The target is a MazG-like nucleotide pyrophosphohydrolase from Fromanvirus. The site is a largely helical surface near its C-terminus, where acidic side chains lie alongside a tryptophan and a histidine.

Target sequence: MPEYPANLPIKTLEDIERYAAEADRSNINVLDPTACNNNRARWSAAALHTYAKTVGAEDVEQAISDMLGDLLHLCDAAKLDFSELYDQGRWHYAAELGGE

Starting antibody Fv: VH: QVQLQQSDAELVKPGASVKISCKASGYNFTYYVLHWAKQKPEQGLEWIGYILPKYGLIKYNEKFKGKATLTADKSSSTAYMQLNSLTSEDSAVYFCKRNGRSHWGQGTTLTVSS VL: DIQMTQSPASLSVSVGETVTITCRASENIDGVLAWYQQKQGKSPQLLVYAASKLADGVPSRFSGSGSGTQYSLKINSLQSEDFGSYYCQHHTAEGETFGGGTRLEIK

This is the structural model for those sequences.
Amino acid sequence: MPEYPANLPIKTLEDIERYAAEADRSNINVLDPTACNNNRARWSAAALHTYAKTVGAEDVEQAISDMLGDLLHLCDAAKLDFSELYDQGRWHYAAELGGE
Amino acid sequence: QVQLQQSDAELVKPGASVKISCKASGYNFTYYVLHWAKQKPEQGLEWIGYILPKYGLIKYNEKFKGKATLTADKSSSTAYMQLNSLTSEDSAVYFCKRNGRSHWGQGTTLTVSS
Amino acid sequence: DIQMTQSPASLSVSVGETVTITCRASENIDGVLAWYQQKQGKSPQLLVYAASKLADGVPSRFSGSGSGTQYSLKINSLQSEDFGSYYCQHHTAEGETFGGGTRLEIK
């Protein structure tokens, strides 16, 4: 059985709530990088669901877009450069994909 | 408090190799990319490459491939840059820099002289 | 590869003057540009990030502006501690590119 909702769009807050519920709190399984990356996606879904409820976002695309904008505001408040942090995330993401 | 402490100035002969160190403290060394840059007085700053110590992920500016070799020792939180086949064109100040806010090492002066 | 063309290469000016330094990118960089100040014998210090945002502790006489391919650093009412070299810098996950630098000297 594919992981819910592996074959379906994740559109609603109900969808991300269910998707997040299968998160494994351990991120260490060096034998299965795909399972590790699936867990990373679910961790972000858990955080996004909490955020979306807080700000009143109505669907997944709106919640992600709103969070990105709010992260820009948070970076301004903290005197952090969002683009440098985004690059930092991109390096980790590429490595986690097994990027070449 | 983030600190990057670089090794002392080096005076070396042409054709030799040198290894410059950058010891990190005050942050999670393996998490952040560390950049290296070269500065000649008349030519400004040039980016050499980066290393992400957690994965050993390395990228070089094409100009420095074969000249520079980047490594890191996670247990000592220290990054290294080796420069090979030194010529007078390699005489410069070399900086390490952590990705993120302005976190630069103090610089290491390399003088290549007969 | 993105090229950064910085001008002028040097300026000779007096305290109290207003200075503008420009940096042109070979393609759109979407405001991903920093300005550094470097005093002789020191490491570079961040002045501006994201094209227009002042780094912590930087005096308000410094300002950055621009979009697309064209960016500027302005120094109003130059102070004696502002002499030194200035660099623009663009970065991506693929690397960093510096402008050629501007040496700001006392007249």

Binder residues carry H: or L: for the heavy or light chain and are numbered sequentially along each, while target residues have no prefix. Initially, the heavy chain gathers around Gln88, Trp91 and His92, and the light chain reaches from Asp76 to Trp91. Each step alters the parent sequence, meaning the best design so far. All structures are predictions, and the binding outcomes are computed from them rather than measured.

## Step 1: H:31 and L:93

H:p.Tyr31Asn + L:p.Ala93Lys replaces a tyrosine lying against Gln88 and His92 and an alanine touching Asp87, Arg90 and Trp91. Both hydrogen-bond to the target through their backbones.

The predicted effect is strongly negative, and the parent sequence stays. The variant cannot be placed reliably on the target, so contacts offer no explanation.

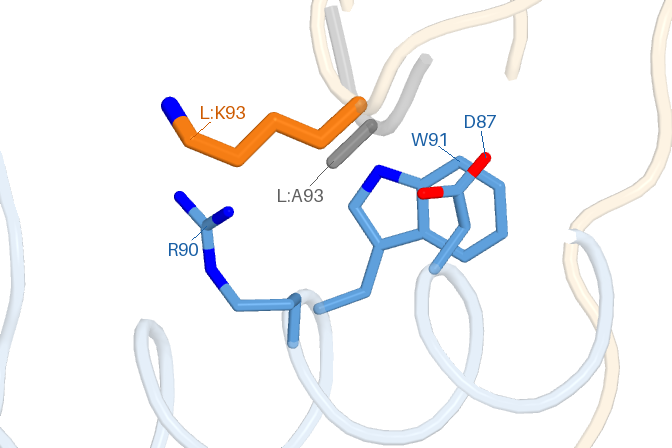
L:p.Ala93Lys overlaid on the earlier pose, with the old side chain gray, the new one orange, and target Asp87, Arg90 and Trp91 blue. Here and below, any dashes link polar atoms that lie close in one sampled model; some don't hold up in repeat predictions, and the text doesn't count them.

## Step 2: H:100 and L:93

H:p.Gly100Val + L:p.Ala93Leu enlarges the same alanine, along with a glycine whose backbone hydrogen-bonds to Glu84.

The variant is expected to be a stronger binder and becomes the parent sequence. H:Val100 keeps that bond and adds packing against Glu84 and Leu85. L:Leu93 retains the alanine's neighbours but loses the backbone bond to Asp87. Added nonpolar contact probably helps, though neither change is tested alone.

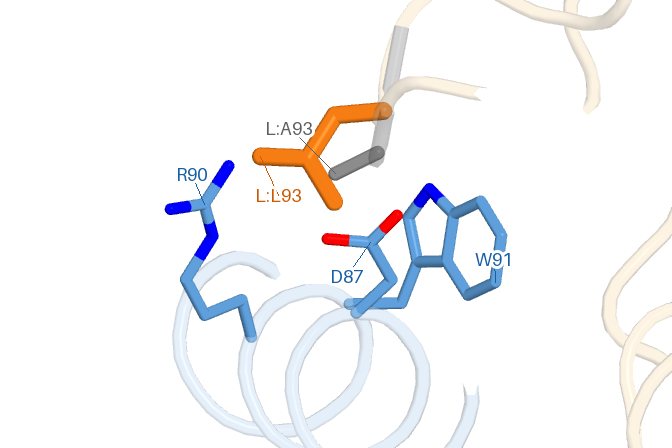
L:p.Ala93Leu beside target Asp87, Arg90 and Trp91.

## Step 3: H:32, H:99, L:49 and L:56

The changes are H:p.Tyr32Ile + H:p.Asn99Asp + L:p.Tyr49Ile + L:p.Asp56Glu. Beforehand, H:Tyr32 grazes Gln88, H:Asn99 hydrogen-bonds to it, L:Tyr49 rests on Lys79 and Asp81, and L:Asp56 forms a salt bridge with Lys79.

This combination scores below the parent sequence and is dropped. L:Glu56 loses the bridge despite keeping its charge, and L:Ile49 touches Leu80 instead of Lys79. A looser hold on Lys79 may be responsible, as may the charge H:Asp99 brings near an acidic helix.

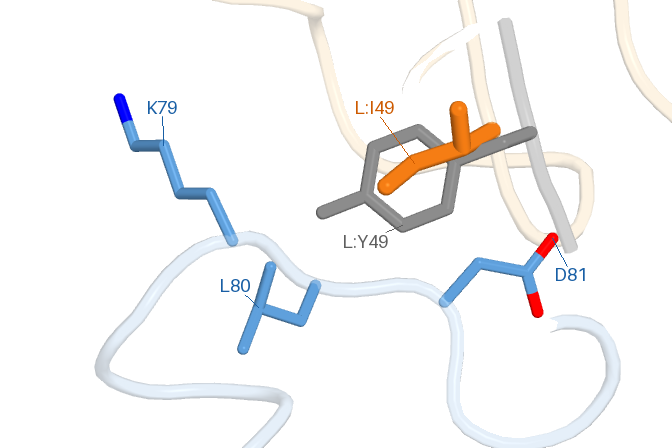
L:p.Tyr49Ile with target Lys79, Leu80 and Asp81.

## Step 4: H:32 and H:100

H:p.Tyr32Gln + H:p.Val100Asn puts amides in place of the tyrosine skimming Gln88 and the valine against Glu84 and Leu85.

The variant is predicted to bind more weakly and is set aside. Both new residues engage Gln88, but H:Asn100 gives up the valine's packing and backbone bond. A polar side chain plausibly suits the Leu85 patch less well.

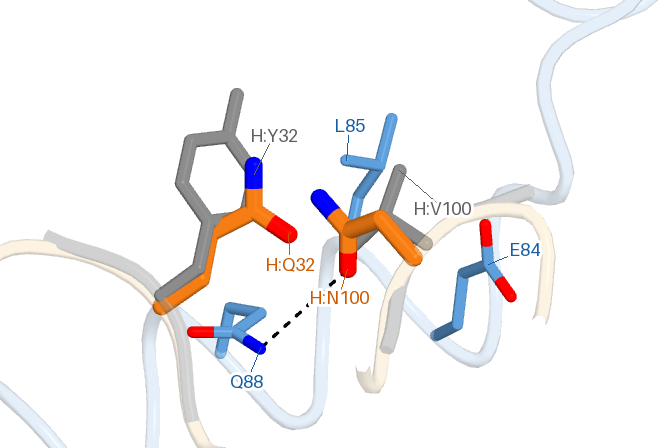
H:p.Tyr32Gln + H:p.Val100Asn near target Glu84, Leu85 and Gln88.

## Step 5: H:55 and L:49

Next comes H:p.Tyr55His + L:p.Tyr49Asn. H:Tyr55 hydrogen-bonds to His92 and lies against it, Ala95 and Glu100, while L:Tyr49 covers Lys79 and Asp81.

The predicted effect is negative, so neither is kept. H:His55 preserves the tyrosine's contacts, whereas L:Asn49 leaves Lys79 and bonds to Glu84. Nearby hydrogen bonds rearrange, with losses at H:Val100, H:Arg101 and L:His91 that may outweigh the gains.

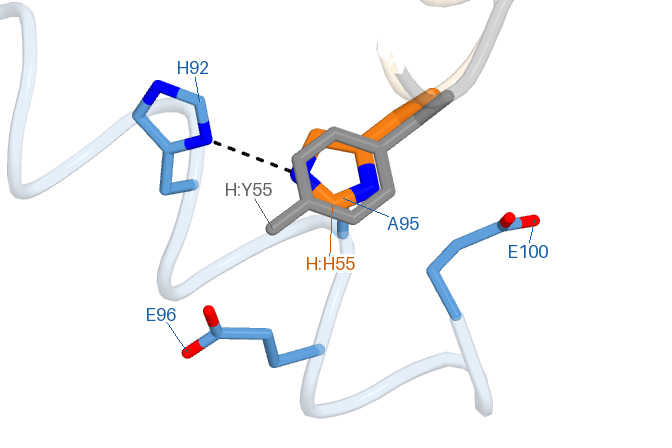
H:p.Tyr55His with target His92, Ala95, Glu96 and Glu100.

## Step 6: H:31 and H:32

H:p.Tyr31Lys + H:p.Tyr32Arg introduces positive charges where the first tyrosine meets Gln88 and His92 and the second brushes Gln88.

The pair is predicted to be severely damaging and is discarded. H:Lys31 keeps only the backbone bond to His92, H:Arg32 remains marginal, and H:Val100 and H:Arg101 lose their backbone bonds to Glu84. Neither new charge finds a salt bridge, which suggests that simply opposing the site's acidity is not enough.

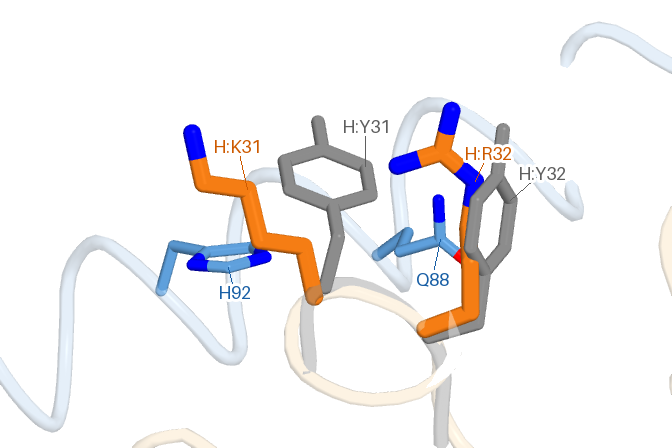
H:p.Tyr31Lys + H:p.Tyr32Arg beside target Gln88 and His92.

## Step 7: H:50

H:p.Tyr50Ala removes an aromatic side chain that both presses on Trp91 and hydrogen-bonds to it.

This change is predicted to be advantageous and enters the parent sequence. H:Ala50 still touches Trp91, and H:Lys59 now reaches it too. The smaller residue may give the bulky indole more room to settle, at the price of hydrogen bonds here and elsewhere.

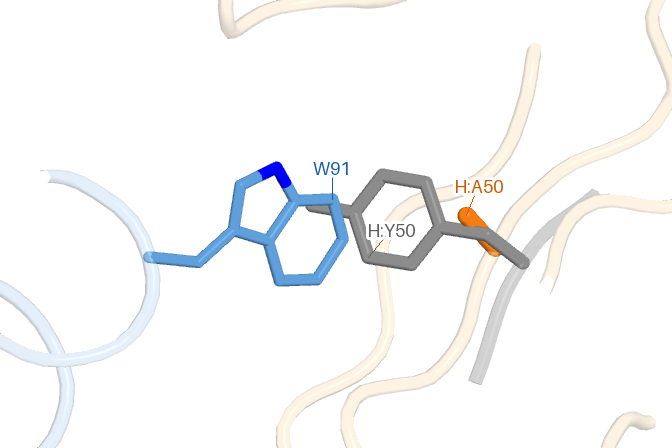
H:p.Tyr50Ala next to target Trp91.

## Step 8: H:31 and H:55

In H:p.Tyr31Asp + H:p.Tyr55Phe, the first tyrosine starts against Gln88 and His92. The second contacts His92, Ala95 and Glu100, and now hydrogen-bonds to Glu96.

The variant is expected to be a much weaker binder and goes no further. H:Asp31 makes only backbone bonds, H:Phe55 keeps its packing but loses the Glu96 bond, and L:Leu93 comes away from Trp91. Either the missing hydroxyl or extra negative charge at an acidic site could contribute.

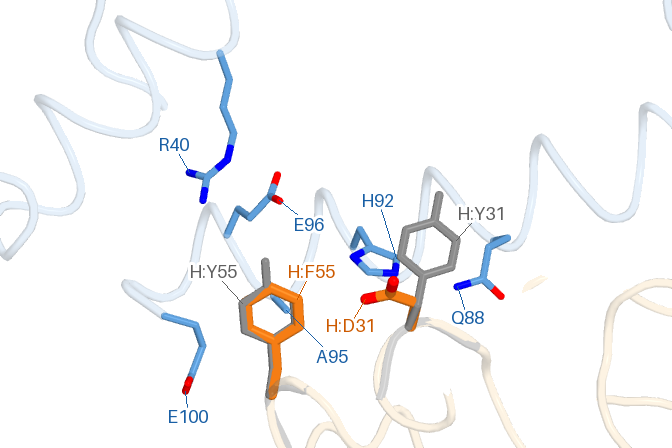
H:p.Tyr31Asp + H:p.Tyr55Phe among target residues including Gln88, His92 and Glu96.

## Step 9: L:32

L:p.Val32Ser exchanges a valine resting on Ser83 for a small polar residue.

It is predicted to be tolerated, with no clear gain, and the parent sequence stands. The new serine hydrogen-bonds to Ser83, apparently an even trade for the lost packing.

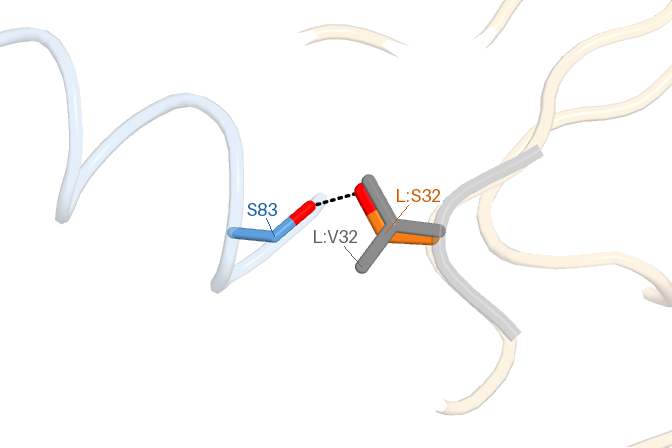
L:p.Val32Ser facing target Ser83.

## Step 10: H:101

H:p.Arg101Trp replaces an arginine that lies along Leu80 and hydrogen-bonds to the backbone of Ala78.

The result scores below the parent sequence, so arginine remains. Tryptophan instead bonds to Asp81 and lies against it and Glu84. The long, flexible, positive arginine probably fits this acidic surface better than a rigid ring does.

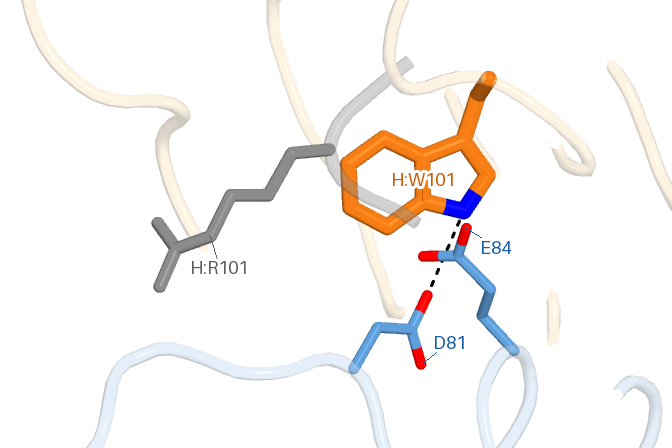
H:p.Arg101Trp near target Asp81 and Glu84, with the old binder overlaid on the new pose.

## Step 11: L:31

L:p.Gly31Asp adds an acidic side chain where glycine has no lasting contact with the target.

The predicted effect is neutral, and the change is not adopted. Aspartate finds no steady partner either, which likely explains the indifference.

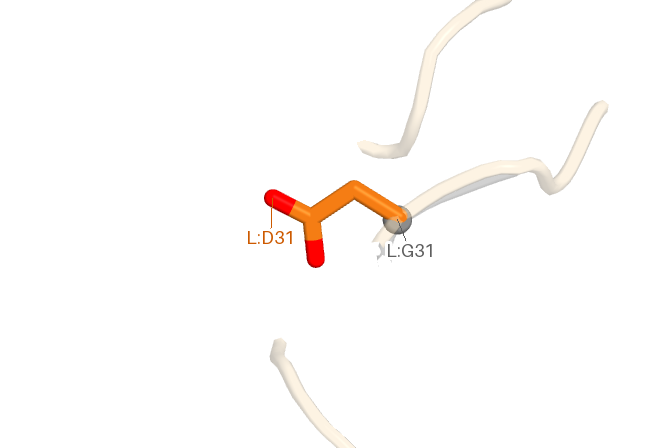
L:p.Gly31Asp, with no target residue near enough to draw.

## Step 12: H:31, H:55, H:100 and L:92

This step combines H:p.Tyr31Met + H:p.Tyr55Leu + H:p.Val100Pro + L:p.Thr92Ser. Both tyrosines touch His92, with H:Tyr31 also meeting Gln88 and H:Tyr55 bonding to Glu96. The valine sits on Glu84 and Leu85, and the threonine just reaches Asp87.

The variant is predicted to bind far more weakly and is rejected. H:Met31 loses Gln88, and H:Leu55 loses His92 and Glu96. H:Pro100 keeps the packing but not the Glu84 bond, consistent with proline's lack of a backbone NH. These losses may add up.

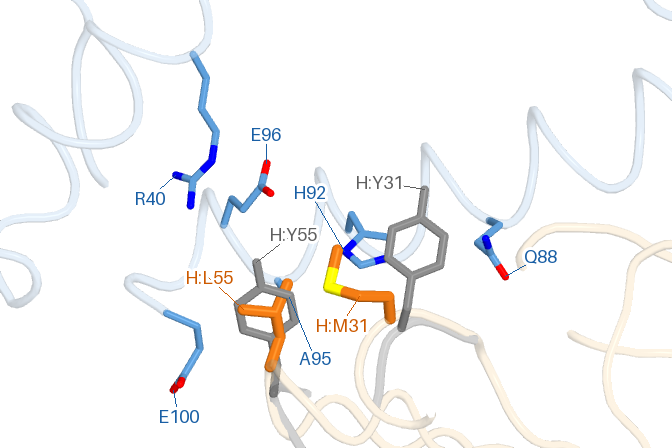
H:p.Tyr31Met + H:p.Tyr55Leu among target residues including Gln88, His92, Ala95 and Glu96.

## Step 13: H:30, H:31, H:99 and L:32

Here the changes are H:p.Thr30Pro + H:p.Tyr31Thr + H:p.Asn99Phe + L:p.Val32Ser. H:Thr30 has no stable target partner, H:Tyr31 leans on Gln88 and His92, H:Asn99 on Glu84, and L:Val32 on Ser83.

The predicted effect is positive, and the whole set joins the parent sequence. H:Phe99 spans Glu84, Asp87 and Gln88, while H:Val100 gains Gln88 and H:Arg101 regains its backbone bond to Glu84. H:Pro30 stays off the target, H:Thr31 keeps only the backbone bond to His92, and L:Ser32 bonds to Ser83. Broader packing by phenylalanine is a plausible cause, although it is not isolated. Evidently the H:31 ring is dispensable in this setting.

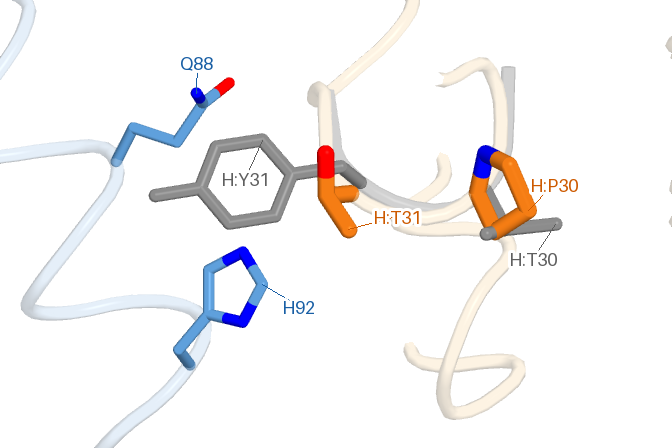
H:p.Thr30Pro + H:p.Tyr31Thr near target Gln88 and His92.

## Step 14: Valine at H:52, leucine at L:91

H:p.Leu52Val + L:p.His91Leu alters a leucine lying against Trp91 and His92 and a histidine that touches Glu84 and hydrogen-bonds to Ser83 and Asp87.

The pair scores far below the parent sequence and is dropped. H:Val52 no longer reaches His92, and L:Leu91 merely grazes Asp87. Placing a side chain that cannot hydrogen-bond against this polar patch is probably costly, and the shorter valine may add to the penalty.

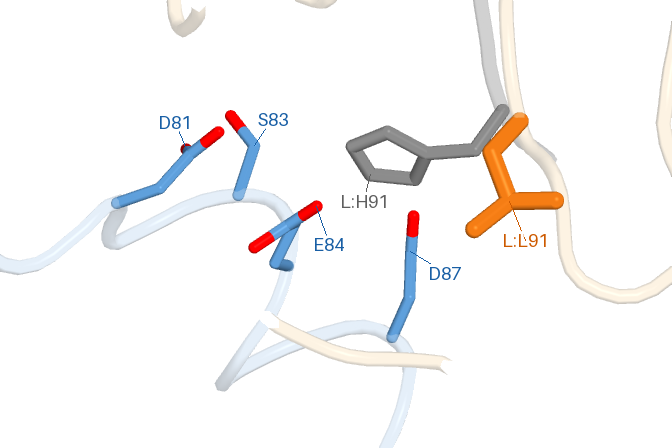
L:p.His91Leu with target Asp81, Ser83, Glu84 and Asp87.

## Step 15: Isoleucine at H:52, arginine at L:91

H:p.Leu52Ile + L:p.His91Arg again replaces the leucine on Trp91 and His92 and the histidine bridging Ser83 and Asp87.

This variant is expected to be a weaker binder and is not retained. H:Ile52 keeps the leucine's partners, while L:Arg91 bonds to Ser83 and forms salt bridges with Glu84 and Asp87. However, L:Ser32 loses Ser83 and L:Tyr49 loses Lys79, so accommodating arginine may disturb its neighbours.

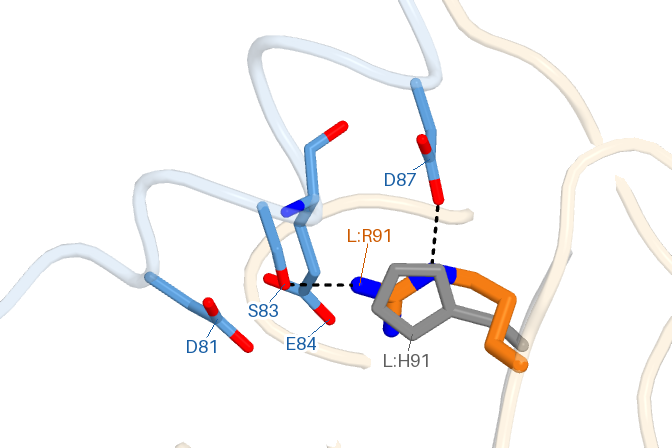
L:p.His91Arg beside target Asp81, Ser83, Glu84 and Asp87.

## Step 16: Serine at H:52, lysine at L:91

H:p.Leu52Ser + L:p.His91Lys puts a hydroxyl where leucine meets Trp91 and His92, and an amine where histidine bonds to Ser83 and Asp87.

The changes are predicted to be damaging, leaving the parent sequence in place. H:Ser52 touches Trp91 and bonds to His92. L:Lys91 pairs with Glu84 but abandons Ser83 and Asp87, and H:Tyr32 and H:Phe99 lose Gln88. The salt bridge seems insufficient compensation.

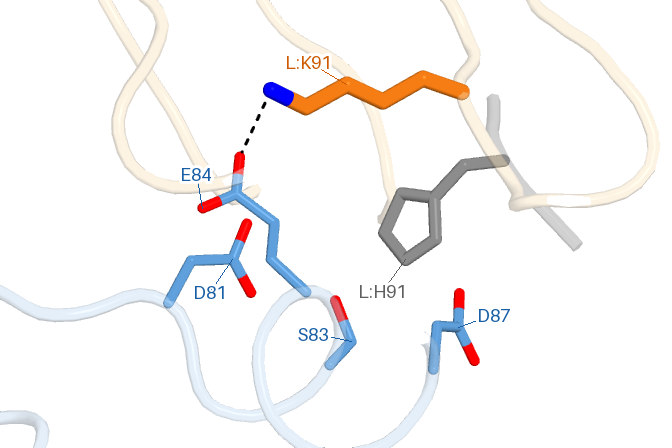
L:p.His91Lys facing target Asp81, Ser83, Glu84 and Asp87.

## Step 17: H:57

H:p.Leu57Phe enlarges a side chain in contact with Trp91 and Ala95.

The variant scores about level with the parent sequence, which is kept. Phenylalanine holds those contacts and extends to Ala94 and Glu100. Why the wider coverage brings no predicted gain is unclear.

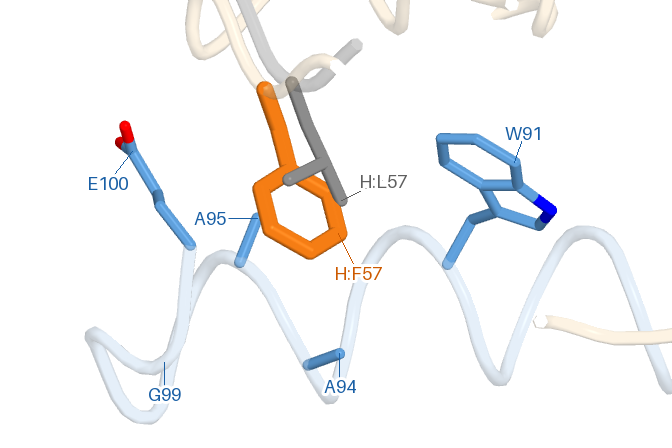
H:p.Leu57Phe with target Trp91, Ala94, Ala95, Gly99 and Glu100.

## Step 18: H:52

H:p.Leu52Phe introduces a ring where leucine nestles against Trp91 and His92.

The predicted effect is strongly negative, and leucine stays. Phenylalanine touches the same residues, but H:Tyr32 loses Gln88 and H:Val100 loses Leu85. Although hydrogen bonds appear elsewhere, the extra bulk may shift the binder on the helix.

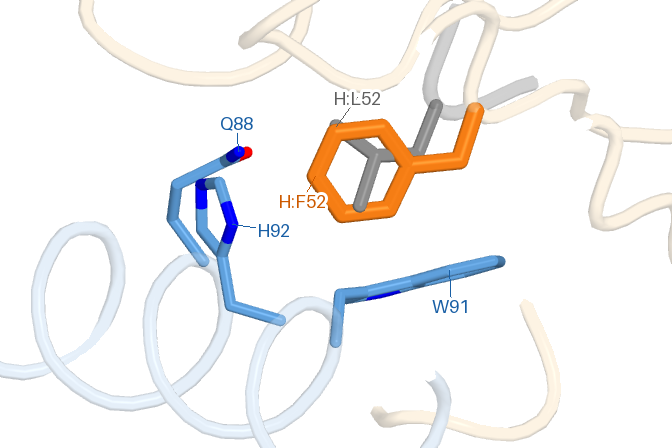
H:p.Leu52Phe near target Gln88, Trp91 and His92.

## The resulting design

The best design comes from step 13 and is predicted to bind far more tightly than the start, with a confidently modelled interface. It carries H:p.Thr30Pro + H:p.Tyr31Thr + H:p.Tyr50Ala + H:p.Asn99Phe + H:p.Gly100Val + L:p.Val32Ser + L:p.Ala93Leu.

Final sequence: VH: QVQLQQSDAELVKPGASVKISCKASGYNFPTYVLHWAKQKPEQGLEWIGAILPKYGLIKYNEKFKGKATLTADKSSSTAYMQLNSLTSEDSAVYFCKRFVRSHWGQGTTLTVSS VL: DIQMTQSPASLSVSVGETVTITCRASENIDGSLAWYQQKQGKSPQLLVYAASKLADGVPSRFSGSGSGTQYSLKINSLQSEDFGSYYCQHHTLEGETFGGGTRLEIK

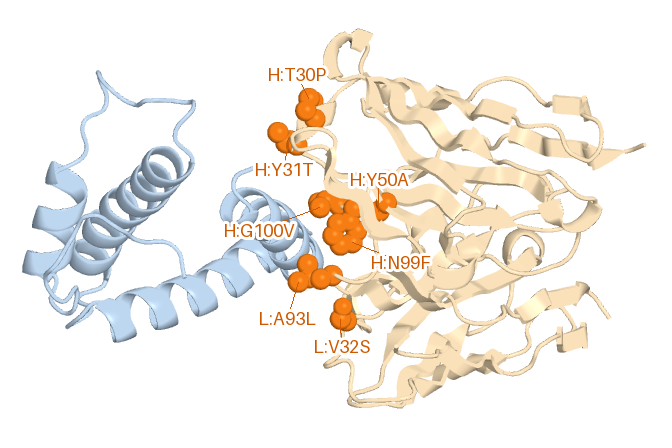
The final complex, with the target pale blue, the binder pale orange, and side chains that differ from the start as orange spheres.

## What the predictions favor

Around Trp91 and His92, the predictions favor nonpolar side chains of carefully matched size. Single changes support alanine over tyrosine at H:50 and leucine over phenylalanine at H:52. H:57 accepts leucine or phenylalanine, and L:Leu93 also lines Trp91. From Glu84 to Gln88, the favored design packs with H:Phe99 and H:Val100, although these, like L:Leu93, have support only from combined changes.

Polar contacts appear to depend more on placement than on charge. The best design keeps L:His91 bonded to Ser83 and Asp87, H:Tyr55 to Glu96, and H:Arg101 to the backbone at Lys79. L:Tyr49 covers that same loop, flanked by salt bridges from L:Asp56 to Lys79 and L:Lys53 to Asp76. L:32 takes valine or serine, and L:31 tolerates aspartate.

The clearest things to avoid are phenylalanine at H:52 and tryptophan at H:101. With less certainty, because other changes accompany them, the predictions also disfavor replacing L:His91, even with a positive residue, putting asparagine or proline at H:100, and placing a charge at H:31.